What a PAS domain asks of a two-helix minibinder

The target, a PAS domain-containing protein from Parvibaculum sp. (possibly one domain of it): MDLAPAKGTTPQRRPEFEYEGFNALFDYWNSLRGGVSVPGTRDFDLLHLTSLLPDIVVSEFHSELDIRHRFVGPAVVERFGYDPTGKNSLLNQSDNMRPQIGRYYGEVVNRPCAAFARFTNLYSSGRESVAEGLYLPLHSRTARWFVNLNRVVRFSDWLDEYPQTLTAARILDLEWIDIGFGRPTTPASG

The starting binder, a minibinder of 63 residues: NIKKTKKEYEESSKELRELLMELWDNGDSDDDEADKPMSKKIRKLYFKLMDNRDKYQKALKKQ

Computed backbone of the complex, before any changes:
Amino acid sequence: MDLAPAKGTTPQRRPEFEYEGFNALFDYWNSLRGGVSVPGTRDFDLLHLTSLLPDIVVSEFHSELDIRHRFVGPAVVERFGYDPTGKNSLLNQSDNMRPQIGRYYGEVVNRPCAAFARFTNLYSSGRESVAEGLYLPLHSRTARWFVNLNRVVRFSDWLDEYPQTLTAARILDLEWIDIGFGRPTTPASG
Amino acid sequence: NIKKTKKEYEESSKELRELLMELWDNGDSDDDEADKPMSKKIRKLYFKLMDNRDKYQKALKKQ
Repeated sequence: MDLAPAKGTTPQRRPEFEYEGFNALFDYWNSLRGGVSVPGTRDFDLLHLTSLLPDIVVSEFHSELDIRHRFVGPAVVERFGYDPTGKNSLLNQSDNMRPQIGRYYGEVVNRPCAAFARFTNLYSSGRESVAEGLYLPLHSRTARWFVNLNRVVRFSDWLDEYPQTLTAARILDLEWIDIGFGRPTTPASG
Repeated sequence: NIKKTKKEYEESSKELRELLMELWDNGDSDDDEADKPMSKKIRKLYFKLMDNRDKYQKALKKQ
């Protein structure tokens, strides 16, 4: 499939994120745009973000029902408790949330639009965490991709080291960031 | 040795960058759900790169 790059208007200024990793990711991504375009995958050098790489995930968007992780950073793998690379990223969502999450990823890559989300993670131990994620589109000639940086803000209880796996996630809040092509009108959390 | 540690750091950085760029060309679409060879290799090279960077930085400080 031969996908033309999207055209847009003047990009909005990004929010000032509390975690500097998000500012660094956004600023690097934004520096690669020619005007309001989405950066090309071949221009996006992940080693520019070496300190963030453990918490980065790169995914290919096939459809709103099929989004594949292509690279998962080692800190993310550790938090998942398994390596989700190659699997449909929607599988870590509850069945009833998968269509909505797929549509959100579609808005990221196809509108396109940036997204900043806060969400809870539920683990097999019964513990929860609150996490934040910044999602940014990348385009190639034939495919749509996104990169995200996630971090855990807090666990629900004491942090300890024991085997656990990520079993579910639920969005608490989603902020769309207009990158020059508008934002979705439908609220993420209701 | 600064020269040796610099060379090792630069070589591991080049190796990792080349592998990361392959993500865009081919993707890792194998059916093997448990282990994706490319993503695992990237994670291993990341740790190798960080170790080599630490060695090089230590060599610079001893100068």

On the target, the site mixes greasy and charged ground. Leu46, Leu47, Leu53, Phe71 and Trp145 offer hydrophobic surface, while Arg42, Asp45, Glu60, Arg68, Arg70 and Asp83 bring charge. The binder lays two helices here, joined by a loop around residues 27 to 30. Every structure, contact and change in binding below comes from a computer model judging predicted complexes; nothing has been measured. Each round makes two replacements in the incumbent, the best design so far, and asks what follows.

Problem. Trp24, on the binder's first helix, hydrogen-bonds to the backbone of target Thr41 and packs against Thr41, Val58, Leu138 and Trp145. Ser29, in the loop, only grazes Arg70. What happens with valine in place of Trp24 and aspartate in place of Ser29?

Solution. The new design is predicted to bind far worse, so the incumbent stays. Val24 keeps Thr41 and Trp145 but loses the hydrogen bond and the other two partners, and Asp29 finds no steady contact. Valine is probably too small, and too nonpolar, to do tryptophan's work.

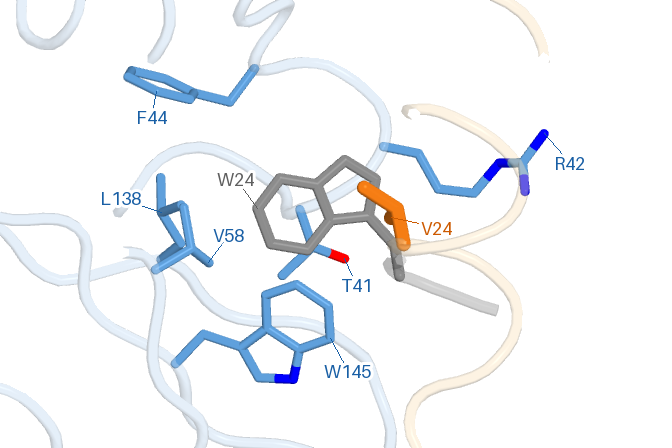
Valine in place of Trp24, near target residues Thr41, Val58, Leu138 and Trp145, with the old side chain gray, the new one orange and the target blue. Only one of the repeated predictions is pictured each time, with dashes for its possible hydrogen bonds; the text follows the consensus of the predictions, so the two can differ.

Problem. Met21, on helix 1, packs against target Asp45; Lys36, on helix 2, packs against Thr85. Does it matter if isoleucine takes the place of Met21 and methionine that of Lys36?

Solution. Hardly: the model expects binding about as strong as before, and the incumbent stays. Ile21 merely brushes Arg42 and Met36 has no steady partner, which suggests that neither original contact counts for much.

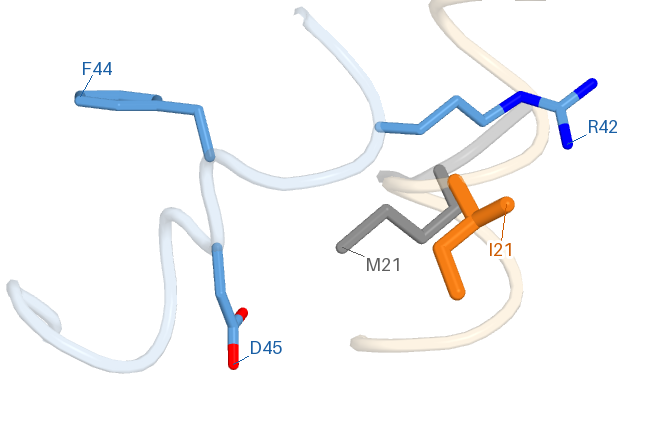
Isoleucine in place of Met21, near target residues Arg42, Phe44 and Asp45.

Problem. Two leucines on helix 1 come next. Leu16 packs on target Leu47, and Leu23 on Arg70 and Phe71. Can isoleucine stand in place of Leu16 while tyrosine stands in place of Leu23?

Solution. This pair is far less likely to bind, by the model, and the incumbent is kept. Neither new side chain is placed with confidence, so the contacts cannot say why, or which replacement is to blame.

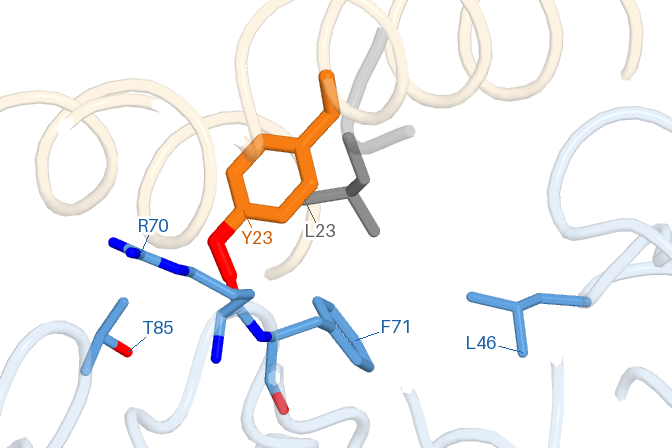
Tyrosine in place of Leu23, near target residues Leu46, Arg70, Phe71 and Thr85.

Problem. Leu20, on helix 1, packs on target Leu46 and Leu47, and Lys36 again lies against Thr85. What do phenylalanine in place of Leu20 and isoleucine in place of Lys36 do?

Solution. The design is expected to be a stronger binder and becomes the incumbent, carrying both replacements forward. Phe20 holds both leucines and adds Leu53 and Phe71; Ile36 keeps Thr85. The larger aromatic ring plausibly covers more of this greasy patch, though the round doesn't separate the two changes.

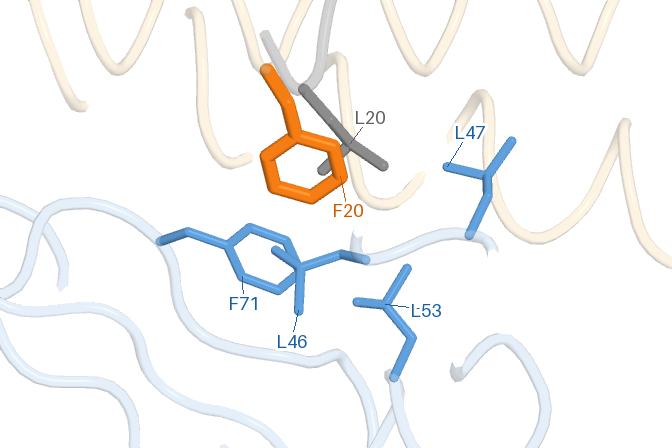
Phenylalanine in place of Leu20, near target residues Leu46, Leu47, Leu53 and Phe71.

Problem. In the loop, Asp28 hydrogen-bonds through its backbone to target Glu60, although the two side chains carry like charge. Asp32, at the start of helix 2, forms a salt bridge with Arg68. Are these needed, if glutamate replaces Asp28 and alanine replaces Asp32?

Solution. Predicted binding is essentially unchanged, and the incumbent stays. Glu28 packs on Thr142 instead, and Ala32 on Gly86. The salt bridge to Arg68 seems to add little, perhaps because charge pairs near water often gain little.

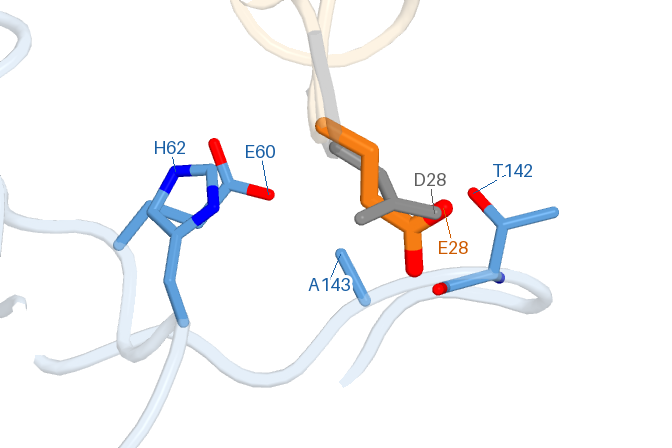
Glutamate in place of Asp28, near target residues Glu60, His62, Thr142 and Ala143.

Problem. Leu16 still packs on target Leu47, and Met21 now packs on Arg42. How does the incumbent fare with serine in place of Leu16 and tyrosine in place of Met21?

Solution. Much worse, by prediction, and it is not replaced. Yet Ser16 still reaches Leu47 and Tyr21 still reaches Arg42, so the list of partners hides the loss. Serine, small and polar, likely gives Leu47 a poorer greasy neighbor, but tyrosine's share is unknown.

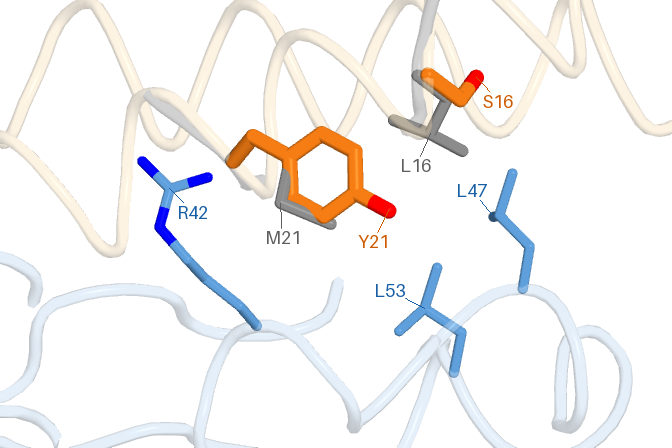
Serine in place of Leu16 and tyrosine in place of Met21, near target residues Arg42, Leu47 and Leu53.

Problem. Arg17, on helix 1, pairs with target Asp45 and packs on Leu47. Arg43, on helix 2, pairs with Asp83, hydrogen-bonds to the backbone of Val72 and packs on Pro74 and Val77. Is positive charge enough, with lysine in place of both?

Solution. Not for the pair: the design is predicted to bind worse, and the incumbent remains. Both salt bridges survive, but Lys17 gives up Leu47, and Lys43 trades Pro74 and Val77 for Phe71. Lysine keeps the charge but lacks arginine's broad, flat end group, which may explain the lost packing.

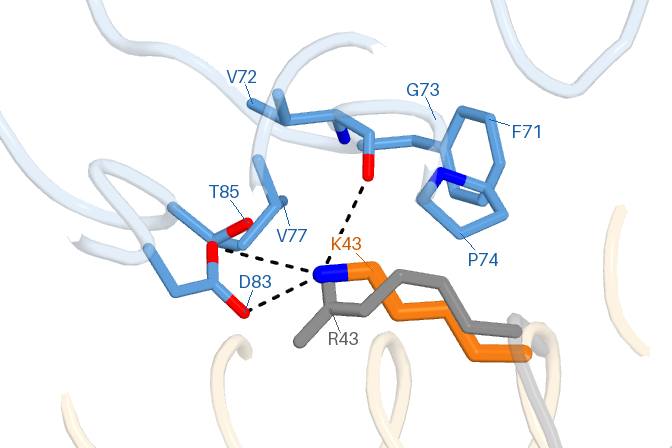
Lysine in place of Arg43, near target residues Phe71, Val72, Pro74, Val77 and Asp83.

Problem. Suppose lysine again replaces Arg43, but Arg17 is left alone and isoleucine replaces Leu23, which now packs on target Arg70 only. What then?

Solution. The model sees no real change, and the incumbent stays. Ile23 packs on Phe71 and Trp145, while Lys43 keeps only Pro74. Isoleucine is as greasy as leucine, which may be why the swap is tolerated; lysine at 43 is evidently not ruinous in this setting.

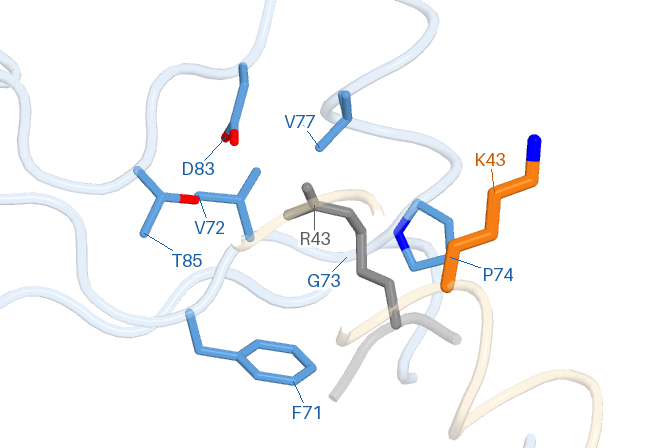
Lysine in place of Arg43, near target residues Phe71, Val72, Pro74, Val77 and Asp83.

Problem. Gly27, in the loop, lightly touches target Glu60, Thr142 and Trp145. Asp35, on helix 2, packs on Arg70 and forms a salt bridge with it. Do alanine in place of Gly27 and threonine in place of Asp35 shift the balance?

Solution. No clear shift is predicted, and the incumbent holds. Ala27 packs on Trp145, and Thr35 stays on Arg70 with a hydrogen bond. A polar, uncharged side chain can apparently serve Arg70 here.

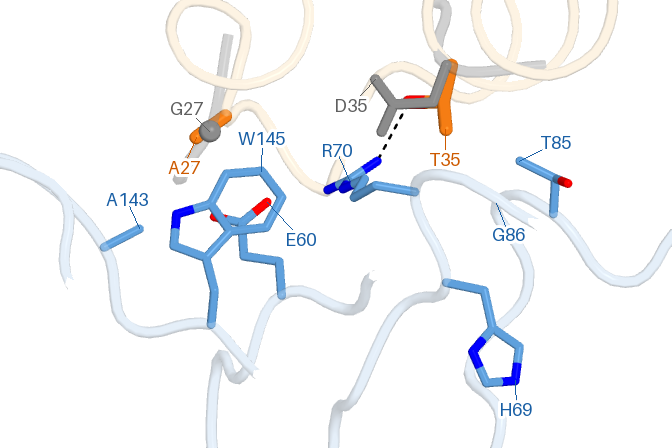
Alanine in place of Gly27 and threonine in place of Asp35, near target residues Glu60, Arg70, Thr142 and Trp145.

Problem. Leu23 sits beside a positive charge, target Arg70. Would glutamate in place of Leu23 exploit it, with serine in place of Gly27?

Solution. The salt bridge to Arg70 does form, and Ser27 packs on Trp145, yet the design is predicted to bind far worse and the incumbent stays. A likely reason is that a charged group is costly beside greasy Phe71 and Trp145, though serine arrived in the same round.

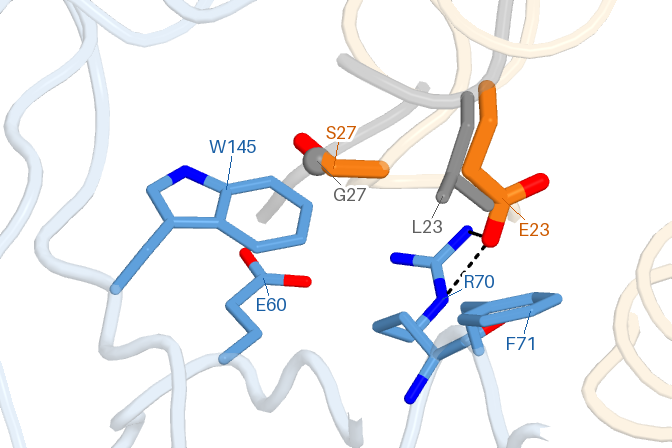
Glutamate in place of Leu23 and serine in place of Gly27, near target residues Glu60, Arg70, Phe71 and Trp145.

Problem. Ser39, within helix 2, packs on target Phe71 and Thr85 and hydrogen-bonds to Thr85 and to the backbone of Val72. Arg53, further along, just brushes Thr50. What follows from proline in place of Ser39 and tryptophan in place of Arg53?

Solution. A weaker binder is expected, and the incumbent is unchanged. Pro39 keeps only Thr85, and Trp53 has no steady contact. Proline tends to disturb a helix, besides lacking serine's hydroxyl, so it is the likelier culprit, but the pair was not separated.

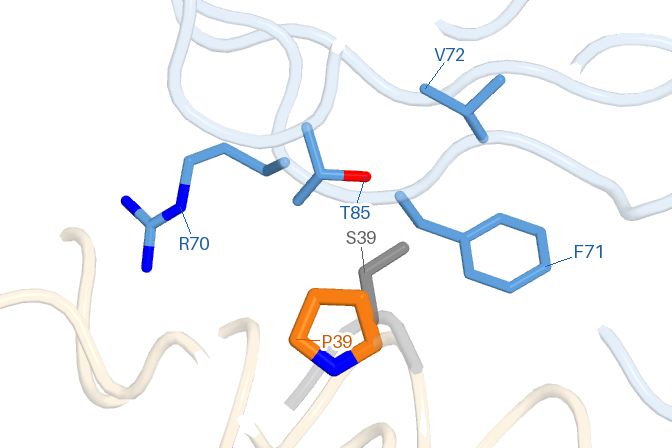
Proline in place of Ser39, near target residues Arg70, Phe71, Val72 and Thr85.

Problem. Leu49, on helix 2, packs on target Leu47, and Arg53 still only brushes Thr50. Does more bulk help, with tryptophan in place of Leu49 and isoleucine in place of Arg53?

Solution. The result is less likely to bind, by the model, so the incumbent stays. Trp49 keeps Leu47 and even adds Thr50, while Ile53 touches Thr50 as lightly as before. The contacts do not explain the drop.

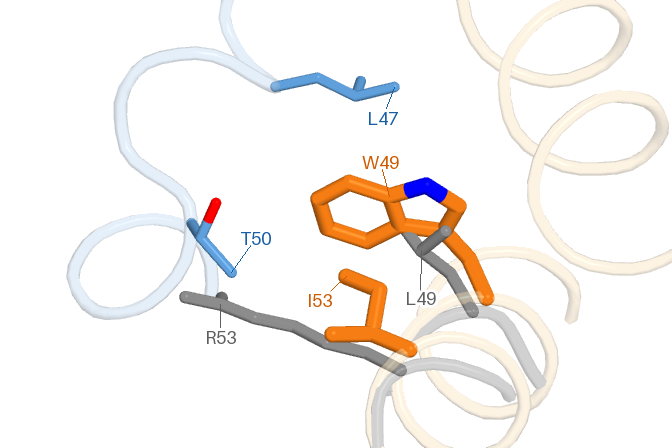
Tryptophan in place of Leu49 and isoleucine in place of Arg53, near target residues Leu47 and Thr50.

Problem. Leu23 packs on target Arg70, and Phe47, on helix 2, packs on Pro74. What if asparagine replaces Leu23 and glycine replaces Phe47?

Solution. Predicted binding falls sharply, and the incumbent is retained. Asn23 makes only faint contact with Arg70 and Trp145, and Gly47 has no steady partner. Two greasy side chains have gone at once, which probably costs packing; their separate shares are unknown.

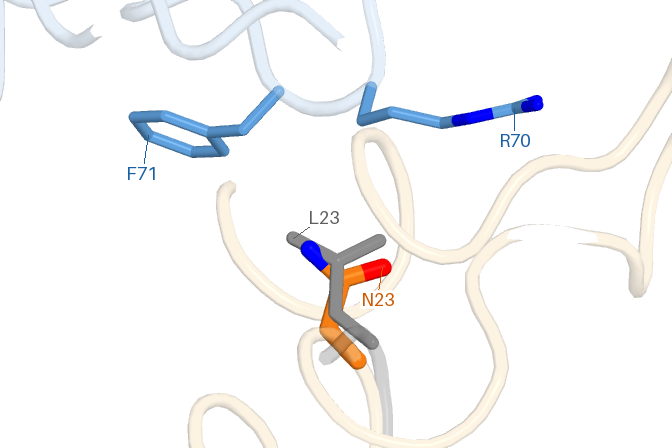
Asparagine in place of Leu23, near target residues Arg70 and Phe71.

Problem. Asp35 holds target Arg70 by packing and a salt bridge, while Met38, also on helix 2, has no steady target contact. What do asparagine in place of Asp35 and leucine in place of Met38 bring?

Solution. This design is predicted to bind better and takes over as the incumbent, with both replacements carried forward. Asn35 still packs on Arg70 without the salt bridge, and Leu38 still has no steady contact. The contacts give no clear reason for the gain, nor do they divide the credit.

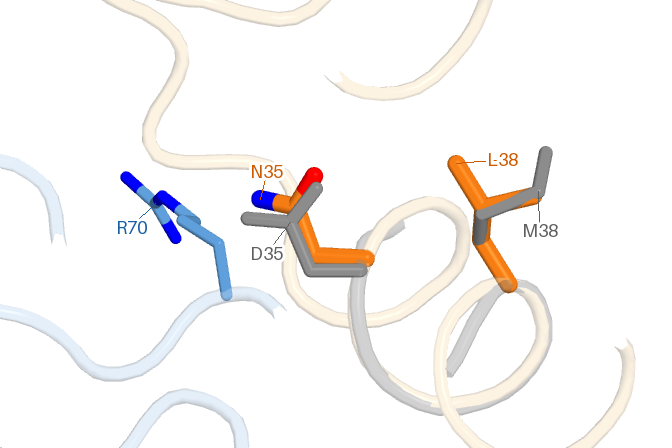
Asparagine in place of Asp35 and leucine in place of Met38, near target residue Arg70.

Problem. Asp30, in the loop, forms a salt bridge with target Arg68, and Arg53 brushes Thr50. Are they missed when tryptophan replaces Asp30 and leucine replaces Arg53?

Solution. Apparently not: predicted binding is about level, and the incumbent stays. Trp30 packs on His62 instead, and Leu53 has no steady contact. One aromatic contact may make up for the lost charge pair.

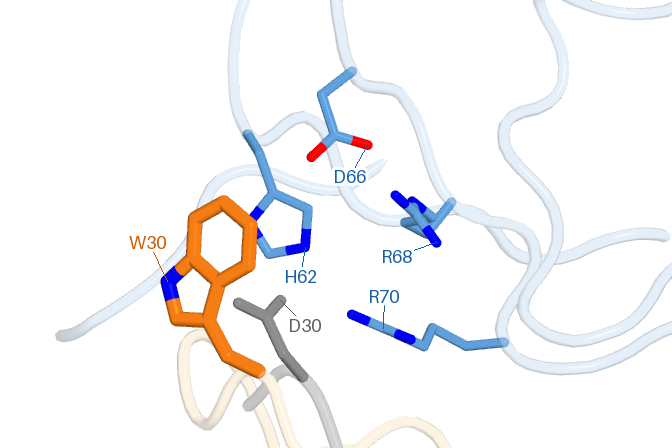
Tryptophan in place of Asp30, near target residues His62, Asp66, Arg68 and Arg70.

Problem. Ser39 hydrogen-bonds to target Thr85 and to the backbone of Val72. Tyr46, on helix 2, hydrogen-bonds to the backbone of Thr50 and packs on Leu53 and Pro54. Can glycine replace Ser39 while leucine replaces Tyr46?

Solution. It can, with little predicted difference, and the incumbent stays. Gly39 keeps only light contacts, while Leu46 holds Leu53 and Pro54 and adds Pro74. Greasy packing at 46 may offset the lost hydrogen bonds.

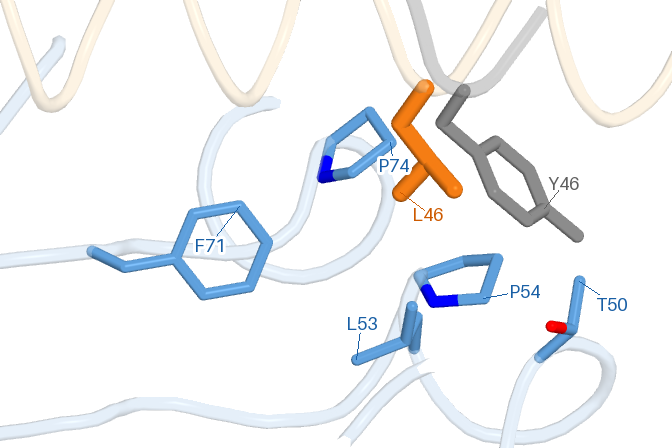
Leucine in place of Tyr46, near target residues Thr50, Leu53, Pro54 and Pro74.

Problem. Ser13, near the start of the contact surface on helix 1, lightly touches target Leu47; Gln57, on helix 2, touches nothing steadily. Do glutamine in place of Ser13 and arginine in place of Gln57 add anything?

Solution. Nothing noticeable is predicted, so the incumbent stays. Gln13 packs on Leu47, but Leu49 lets go of that same residue, and Arg57 remains without a partner. The new contact may simply stand in for the old.

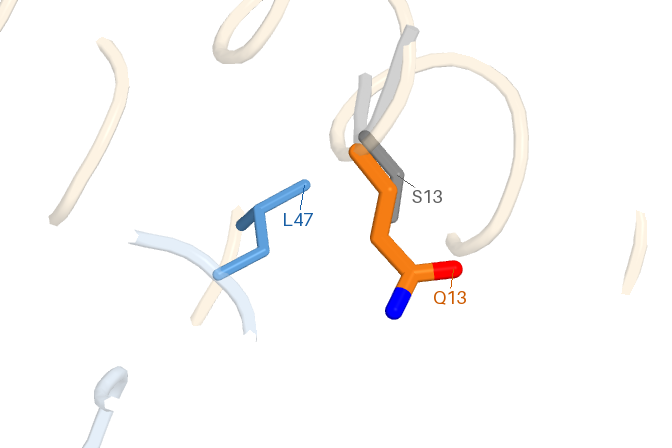
Glutamine in place of Ser13, near target residue Leu47.

Problem. Glutamine again replaces Ser13, now with glutamine in place of Met21 as well, which packs on target Arg42. Does the second glutamine change the picture?

Solution. Again the design is expected to bind about as well as the incumbent, which keeps its place. Gln13 packs on Leu47, and Gln21 only skims Arg42. The methionine's packing seems to contribute little.

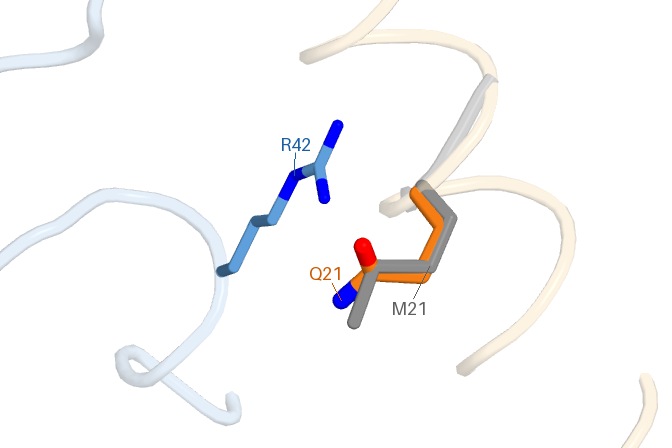
Glutamine in place of Met21, near target residue Arg42.

The last incumbent is the best design overall, with phenylalanine at 20, asparagine at 35, isoleucine at 36 and leucine at 38. It is predicted to bind far better than the start, and the model is confident of its interface: NIKKTKKEYEESSKELRELFMELWDNGDSDDDEANIPLSKKIRKLYFKLMDNRDKYQKALKKQ

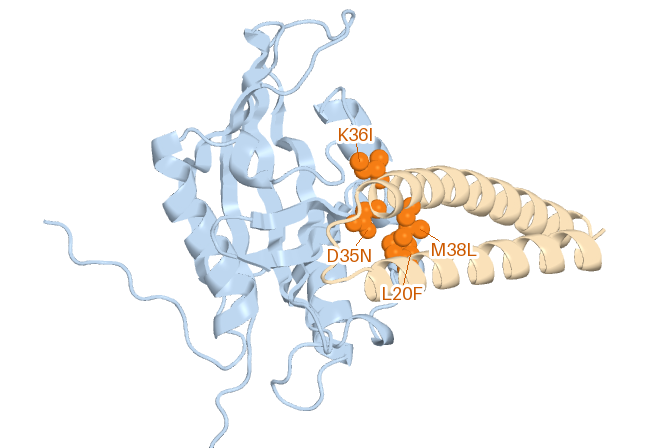
The whole final complex, with the target pale blue, the binder pale orange and the side chains that differ from the start as orange spheres.

What, then, does this target want from a binder? The predictions favor a greasy first helix. Position 20 suits a large aromatic side chain facing Leu46, Leu53 and Phe71. Position 23 wants a plain aliphatic one: isoleucine is tolerated, while tyrosine, glutamate and asparagine each come with a large predicted loss, always alongside a second change. Leucine at 16 and tryptophan at 24 look worth keeping, with the same caution.

Charge needs more care. Arginine at 17, facing Asp45, looks the safer choice, since lysine there appears only in a weaker pair; at 43, lysine passes in one pair and not in another. Near Arg70, position 35 accepts a polar, uncharged side chain, and the salt bridges to Arg68 from 30 and 32 seem expendable.

On the second helix, keep proline out of 39, where glycine is tolerated, and be wary of tryptophan at 49 and of losing phenylalanine at 47. Position 46 takes tyrosine or leucine, and positions 13 and 21 accept glutamine. Above all, a new contact is no promise of a stronger predicted binder: glutamate at 23 gains a salt bridge in a design that fares far worse.